Designing a minibinder against a Pontibacillus competence protein

This site on a competence protein from Pontibacillus poses a problem of mixed chemistry. Aromatic and sulfur-containing side chains line a helical surface bordered by polar and charged groups, so a binder must cover nonpolar area without stranding charges away from water.

Target sequence, possibly a single domain: MNKNNEILTLEKDIVTPSTMVLAPYHHEWYQATIIDRYAGEIYSEETTSKIIESSCLHWSSAPEGIRRAMRFQLGFHKKSPLAIQPELDLFGFPTISPEQFGCYWIFPRHVWKKGGDKNRSYIIFRNQVRMEFPISYYVLNKQYQRTCEIYFKYKMAIAEQ

Starting binder sequence: DDFDFDDFDDFDLDEVEDDDDLWPLFAIAGKLITKLGPKDSRSLIRAMRNVVVASSKAKKVKSMRQLARSLKKAAKELRR

Computed backbone of the complex, before any changes:
């Protein structure tokens, strides 16, 4: 893990395997909060969507990173979950269309418990942090399941090689 | 990646009760499939598919419990 503050600063606009949530942040110059399992809250001047795009380009070679960033953009209207880097188990899902400023990105590997009702939902992460989200539990759970299905499809593709 | 039996042993496969366990079950299954290879993973892959295609919450949870039992069997054979 990165123990040097300078390294964390240089990578503040990139998701990692310890990223739990990308949250929109309404502020004078910050646009997102990266919520990390170990470092807590890291503020970014980039939107949650830009952070995802940059992460796709960062974790893969140029041809593959470009394909993943393009897949992300093509999936906006469907709220598509994304395999940012499958070999690192780095999968995430948006809460609403990534075009919208209010979009959160959630990384299911860190989810311990989830629940809610038709108006709001919550997650308790494996480090016991609790967060609420402004979407119904049905939407949250649907996105979580879709992300598991994408994970299954990646493992099926590997098994067939 | 080597299969992490400590992570596997920490997960209570007998207490699969709802959708919250879906990702950890799939993550364990995916690691076992990688280790075993496609021929030795056919039953695990089918168990995962049954969870994916389950038409109701009750069938999904039942299929998840079946997947959990298949994981226990496959992990036991890997330890052999």
């Amino acid at each position: 893990m990165n123990k040097n503050n300078e390294i964390l600063t240089l990578e503040k606009d990139i998701v990692t395997p310890s990223t739990m949530v990308l949250a929109p942040y309404h502020h004078e110059w910050y646009q997102a909060t990266i919520i990390d399992r170990y470092a807590g809250e890291i503020y970014s001047e980039e939107t949650t969507s830009k952070i995802i795009e940059s992460s796709c380009l960062h974790w893969s070679s140029a041809p593959e990173g470009i394909r993943r960033a393009m897949r992300f953009q093509l999936g906006f209207h469907k709220k598509s979950p994304l395999a940012i880097q499958p070999e690192l188990d780095l999968f995430g899902f948006p809460t609403i269309s990534p075009e919208q400023f209010g979009c959160y990105w959630i990384f299911p590997r860190h989810v311990w418990k989830k629940g809610g009702d038709k108006n709001r939902s919550y997650i308790i992460f494996r480090n016991q942090v609790r967060m609420e989200f402004p979407i119904s539990y049905y939407v949250l759970n649907k996105q979580y399941q879709r992300t598991c299905e994408i994970y299954f499809k990646y493992k099926m593709a590997i098994a067939e090689q | 990646d080597d299969f992490d039996f400590d992570d596997f042993d920490d997960f209570d496969l007998d207490e699969v009760e709802d959708d919250d366990d879906l990702w950890p079950l799939f993550a364990i299954a995916g690691k076992l499939i990688t280790k075993l290879g496609p021929k030795d993973s056919r039953s695990l892959i089918r168990a995962m598919r049954n969870v994916v295609v389950a038409s109701s919450k009750a069938k999904k949870v039942k299929s998840m419990r079946q997947l959990a039992r298949s994981l226990k069997k496959a992990a036991k054979e890997l330890r052999r």

All structures and binding effects here are computed estimates that await experimental testing. Each round modifies the reference, meaning the best design so far.

1. The first round tests K31I in binder helix 1, where the lysine has no consistent target contact. Predicted binding is reduced, and the starting design remains the reference. No reliable bound structure emerges. Contacts do not explain the loss, though isoleucine removes a charge and favors helices less than lysine does.

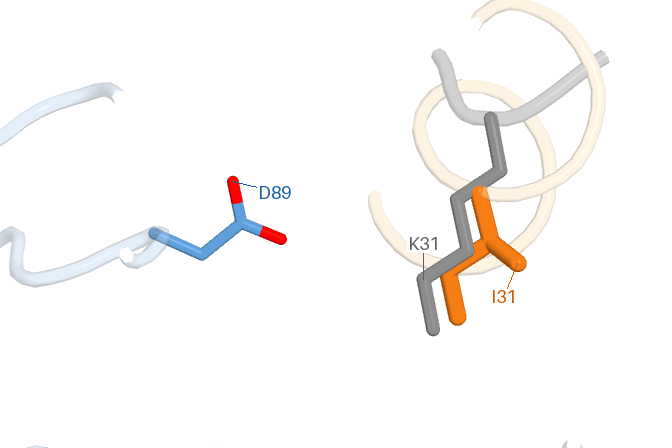
K31I is shown near target D89, with the old side chain gray, the new one orange and target residues blue. Here and below, any dashes link polar atoms that lie close in one sampled model; the discussion ignores those that don't recur across predictions.

2. L22K replaces a helix 1 leucine that lies against target Q145 and C148. Predicted binding is greatly reduced, so leucine stays. The variant cannot be placed with confidence. An added positive charge may be unwelcome at a site that includes target R109, K113 and K114.

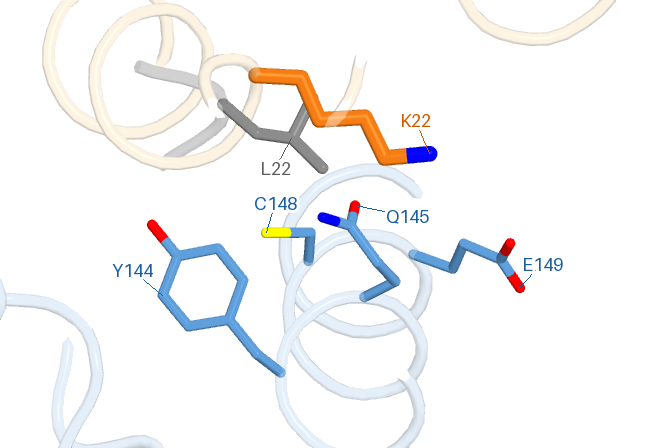
L22K is shown with target Y144, Q145, C148 and E149.

3. A27R lengthens a helix 1 residue that only grazes target Y151. Predicted binding is improved, and this variant becomes the reference. The arginine forms a salt bridge with target D89 while also approaching the like-charged target R109. Reaching the acidic loop residue probably outweighs that repulsion.

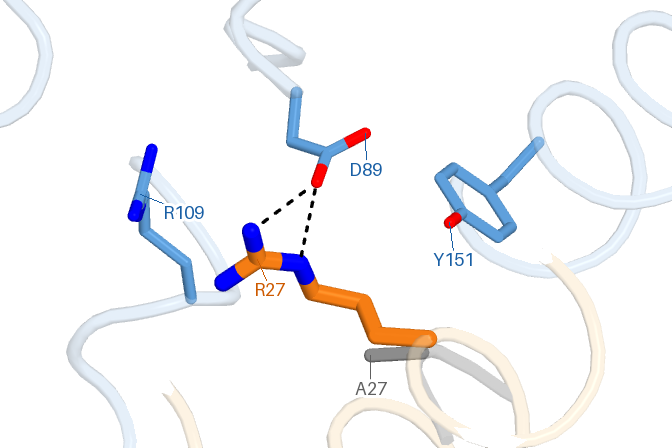
A27R is shown with target D89, R109 and Y151.

4. In helix 2, M48A shortens a methionine resting on target F152. The round gives improved predicted binding, and the substitution is carried forward. Alanine still touches F152, binder I33 gains target M156, and binder R27 is no longer close to target R109. Binder W23 loses target T147, and binder I45 loses F152. The smaller side chain may let the helices settle more comfortably on the target.

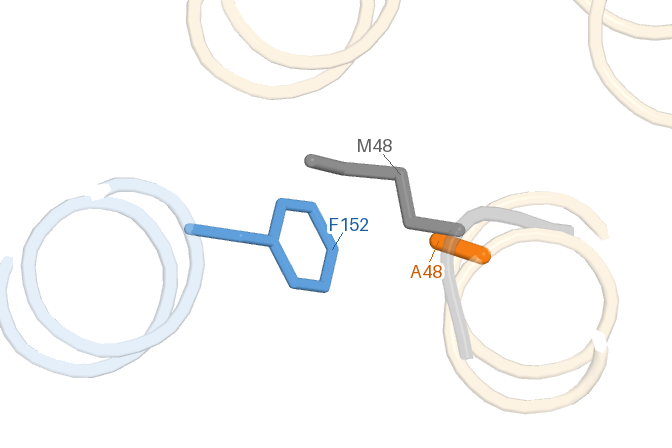
M48A is shown with target F152.

5. K60Y puts an aromatic ring in helix 3, where lysine leans on target Q145. Predicted binding is sharply reduced, and the reference stands. With no dependable complex to inspect, one can only infer that this polar edge suits a flexible, charged side chain better than a ring.

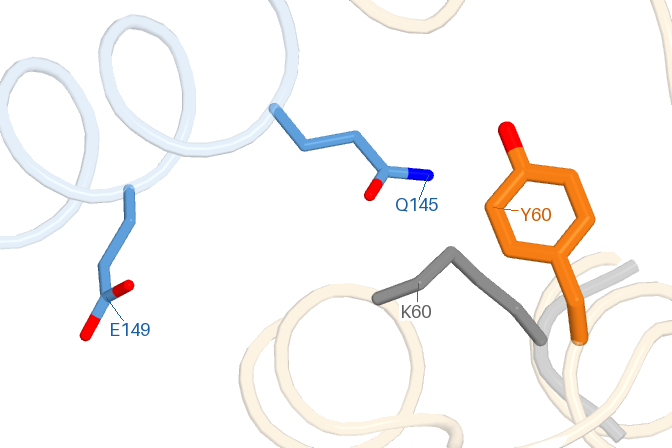
K60Y is shown with target Q145 and E149.

6. V52H exchanges a helix 2 valine that contacts target E149. The substitution is dropped because predicted binding is greatly reduced. Histidine still meets E149, and binder R49 even gains a salt bridge with target E160. These contacts do not account for the result, although a larger, polar ring may fit poorly in the space valine fills.

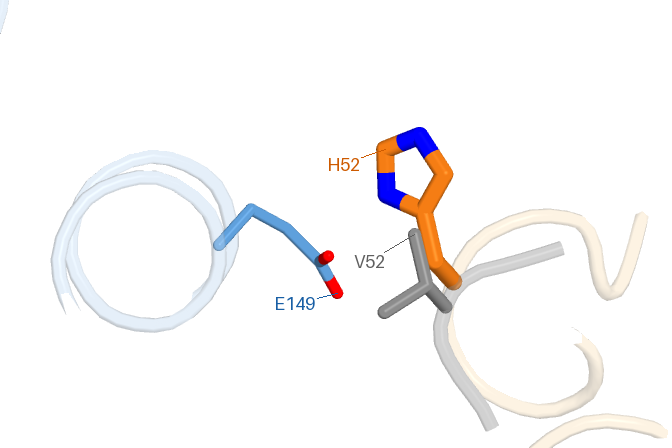
V52H is shown with target E149.

7. L22A+R27A trims two helix 1 side chains: the leucine against target Q145 and C148, and the arginine, which now lies on target Y151. Predicted binding is much reduced, and neither change is kept. The model finds no convincing binding arrangement. Lost surface contact is a plausible cause, but the blame cannot be divided between the substitutions.

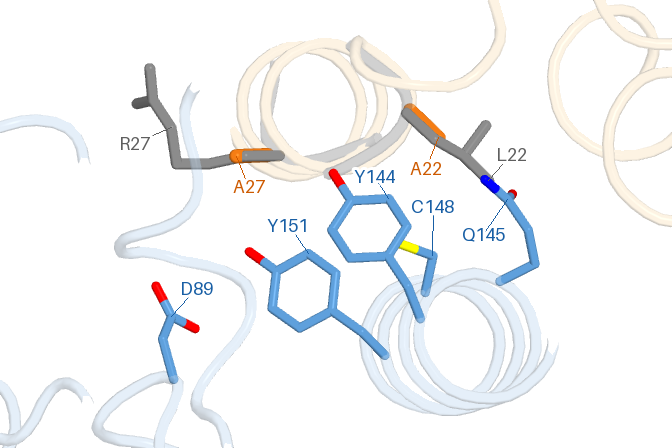
L22A+R27A is shown with target D89, Y144, Q145, C148 and Y151.

8. W23M replaces the helix 1 tryptophan nestled among target D89, F91, P108, R109, Y144, C148 and Y151. A large reduction in predicted binding leaves the reference in place. Methionine keeps the backbone hydrogen bond to Y144 but no longer reaches D89, F91 or R109, and binder K60 loses target Q145. A slender chain apparently cannot fill the pocket as the broad indole ring does.

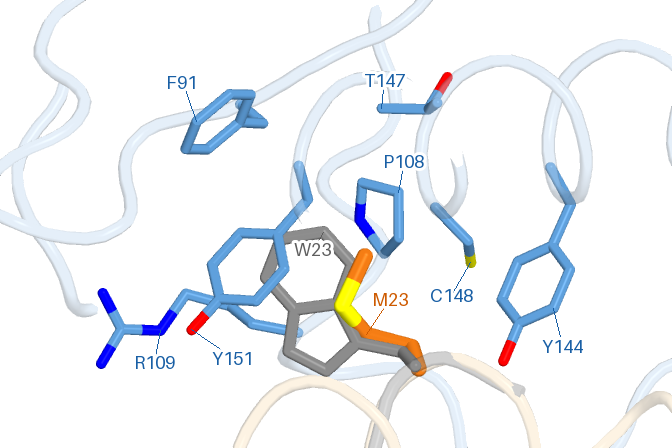
W23M is shown with target F91, P108, R109, Y144, T147, C148 and Y151.

9. L22I swaps the leucine on target Q145 and C148 for its isomer. Predicted binding is essentially unchanged, so the reference keeps leucine. Isoleucine retains only C148, while binder W23, F26 and I45 gain target T147, M156 and F152, respectively. Leucine's exact shape seems dispensable.

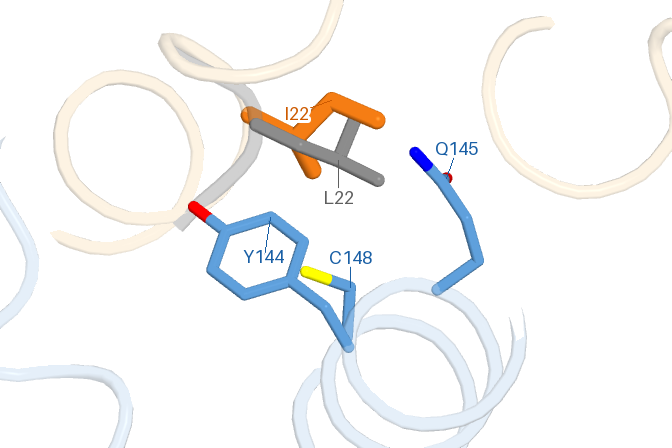
L22I is shown with target Y144, Q145 and C148.

10. K60L substitutes a nonpolar chain for the lysine beside target Q145. Predicted binding is strongly reduced, and lysine is retained. Leucine scarcely reaches Q145, and new contacts from binder D19 to target K114 and binder W23 to target T147 do not compensate. Together with round 5, this suggests that lysine's charge or flexible reach matters, perhaps because acidic target E149 is nearby.

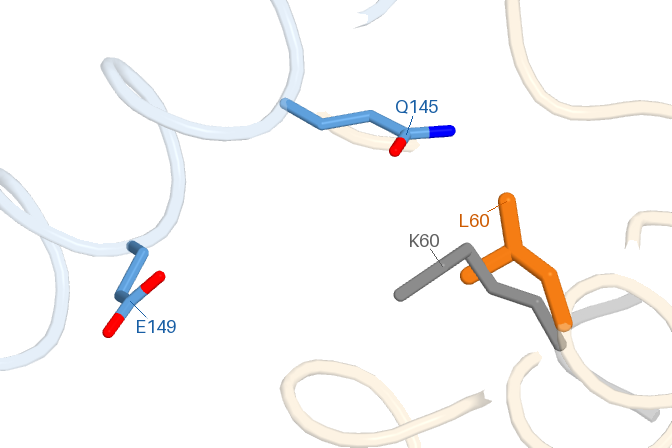
K60L is shown with target Q145 and E149.

11. D20V alters a helix 1 aspartate that touches target K113, forms a salt bridge with target K114 and hydrogen bonds to that residue's backbone. Its own backbone bonds to target Y144. Predicted binding is greatly reduced, so aspartate stays. The bound position becomes uncertain, probably because valine can neither pair with lysine nor accept a side-chain hydrogen bond.

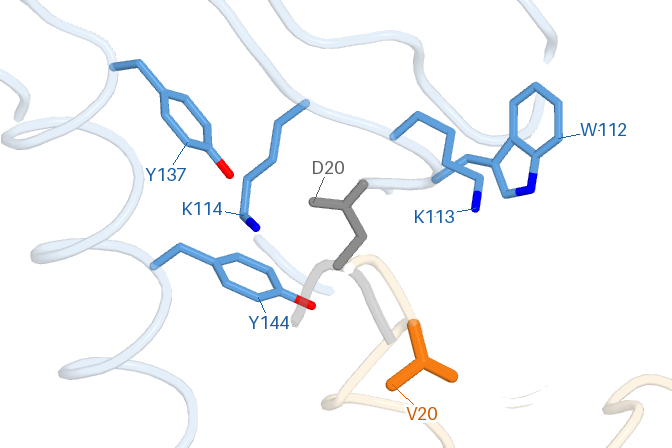
D20V, overlaid on the reference pose, is shown with target W112, K113, K114, Y137 and Y144.

12. W23L returns to the tryptophan in the pocket around target F91, P108 and Y144. This round gives much reduced predicted binding and is set aside. Leucine preserves the backbone bond and several pocket contacts but loses target D89 and F91, while binder R27 again nears target R109. Both replacements miss F91, suggesting that the pocket needs a large ring as well as nonpolar character.

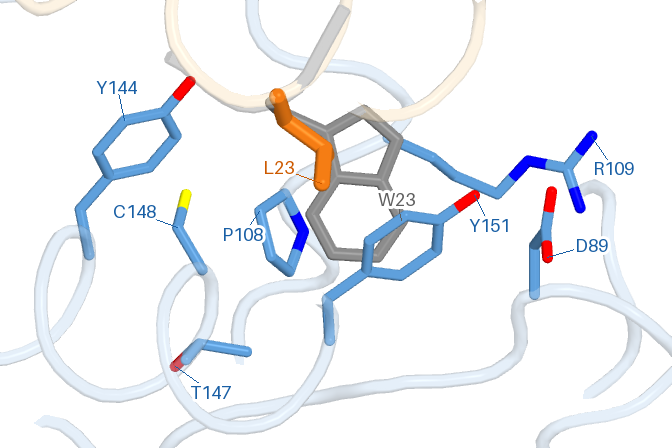
W23L is shown with target D89, P108, R109, Y144, T147, C148 and Y151.

13. R27Y+G30S changes the arginine on target Y151 and a helix 1 glycine that brushes target K155. Predicted binding is improved, and both substitutions enter the reference. Tyrosine only skims target D89 and Y151, whereas serine rests against K155. Elsewhere, binder D7 pairs with target R37, binder F8 meets target R126, and binder F26 reaches target E149. Removing a positive charge or replacing a flexible glycine could help, but their effects are not separated.

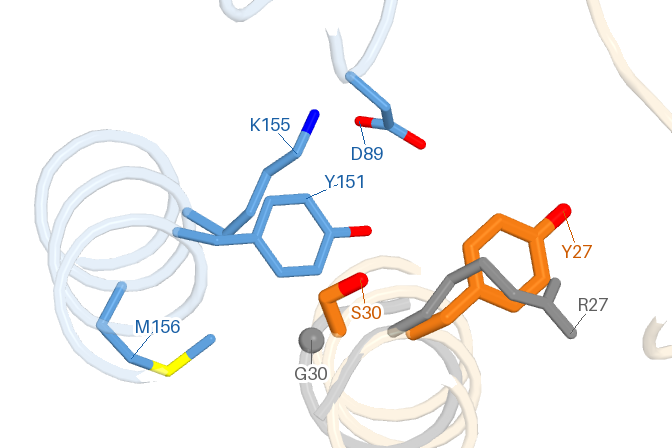
R27Y+G30S is shown with target D89, Y151, K155 and M156.

14. Y27L+R49F replaces the tyrosine lightly touching target D89 and Y151, and the helix 2 arginine paired with target E160. Predicted binding is sharply reduced, and the reference holds. Leucine makes similarly faint contacts, phenylalanine finds no lasting partner, and binder I45 loses target M156. The missing salt bridge is a plausible cause, though either substitution could contribute.

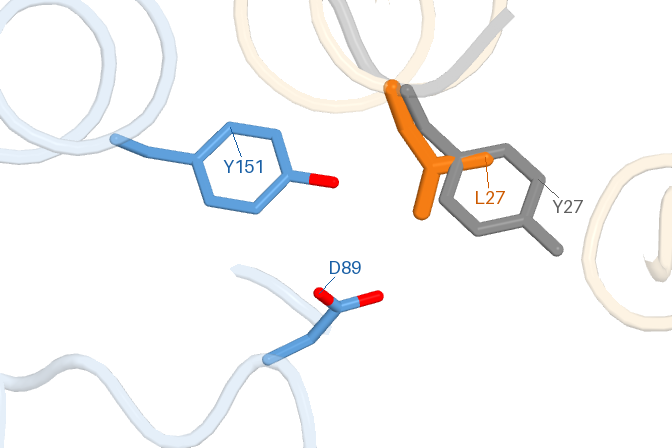
Y27L is shown with target D89 and Y151.

15. F26K+V52E introduces charges in place of the helix 1 phenylalanine spanning target C148, E149, Y151 and F152, and the valine against target E149. Neither is adopted, as predicted binding is greatly reduced. No trustworthy complex results. Lysine may disrupt aromatic packing and glutamate may repel E149, but this round cannot distinguish the two.

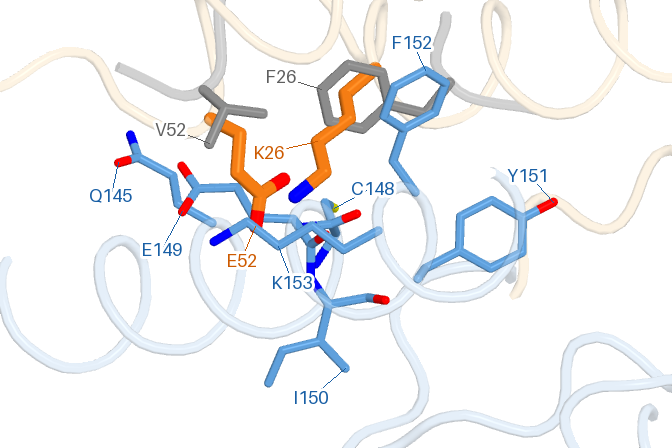
F26K+V52E, overlaid on the reference pose, is shown with target Q145, C148, E149, I150, Y151, F152 and K153.

16. L22E places an acid where leucine now contacts target Y144, Q145 and C148. Predicted binding is improved, making this the new reference. Glutamate touches only C148. Binder W23, F26 and S30 gain target T147, M156 and Y151, respectively, while binder D19, F26 and I33 lose target Q145, E149 and F152. No salt bridge from E22 explains the gain. Still, the ordering of glutamate, the neutral isomers and lysine suggests a longer-range preference for negative charge.

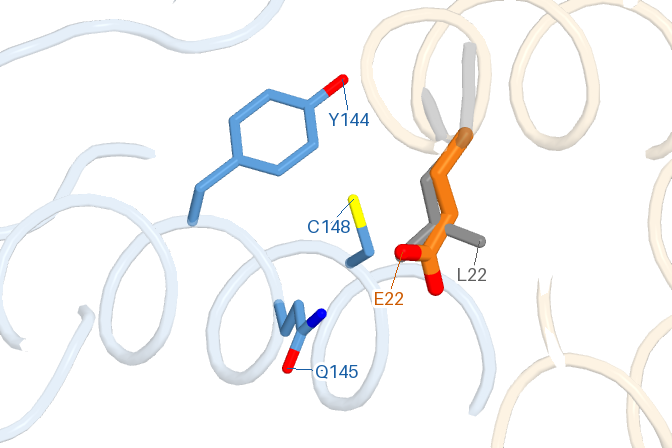
L22E is shown with target Y144, Q145 and C148.

The best design overall carries L22E+A27Y+G30S+M48A. Its interface is modelled with confidence, and its predicted binding is greatly improved over the start.

Final binder sequence: DDFDFDDFDDFDLDEVEDDDDEWPLFYIASKLITKLGPKDSRSLIRAARNVVVASSKAKKVKSMRQLARSLKKAAKELRR

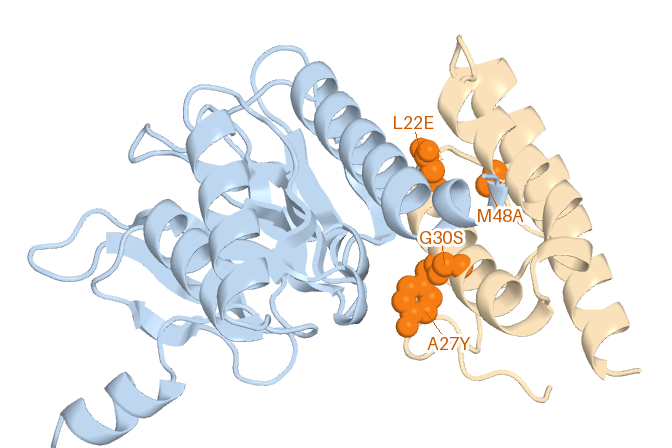
The final complex shows the target in pale blue, the binder in pale orange and the substituted side chains as orange spheres.

For this target, the predictions favor an aromatic center with matched charges around it. Binder W23 fills the pocket around target F91, P108 and Y144, while binder F26 covers target C148, Y151, F152 and M156. Compact binder residues A48 and V52 suit the surface at target F152. Acidic binder D18, D19 and D20 face target K113 and K114, and glutamate is preferred at binder position 22. Binder R49 and K31 pair with target E160 and D89, and binder K60 lies along target Q145. Binder Y27 and S30 are favored as a pair. The predictions argue against smaller aliphatic residues at binder position 23, lysine at 22, histidine at 52, and nonpolar or aromatic replacements like those tested for binder D20, K31 and K60.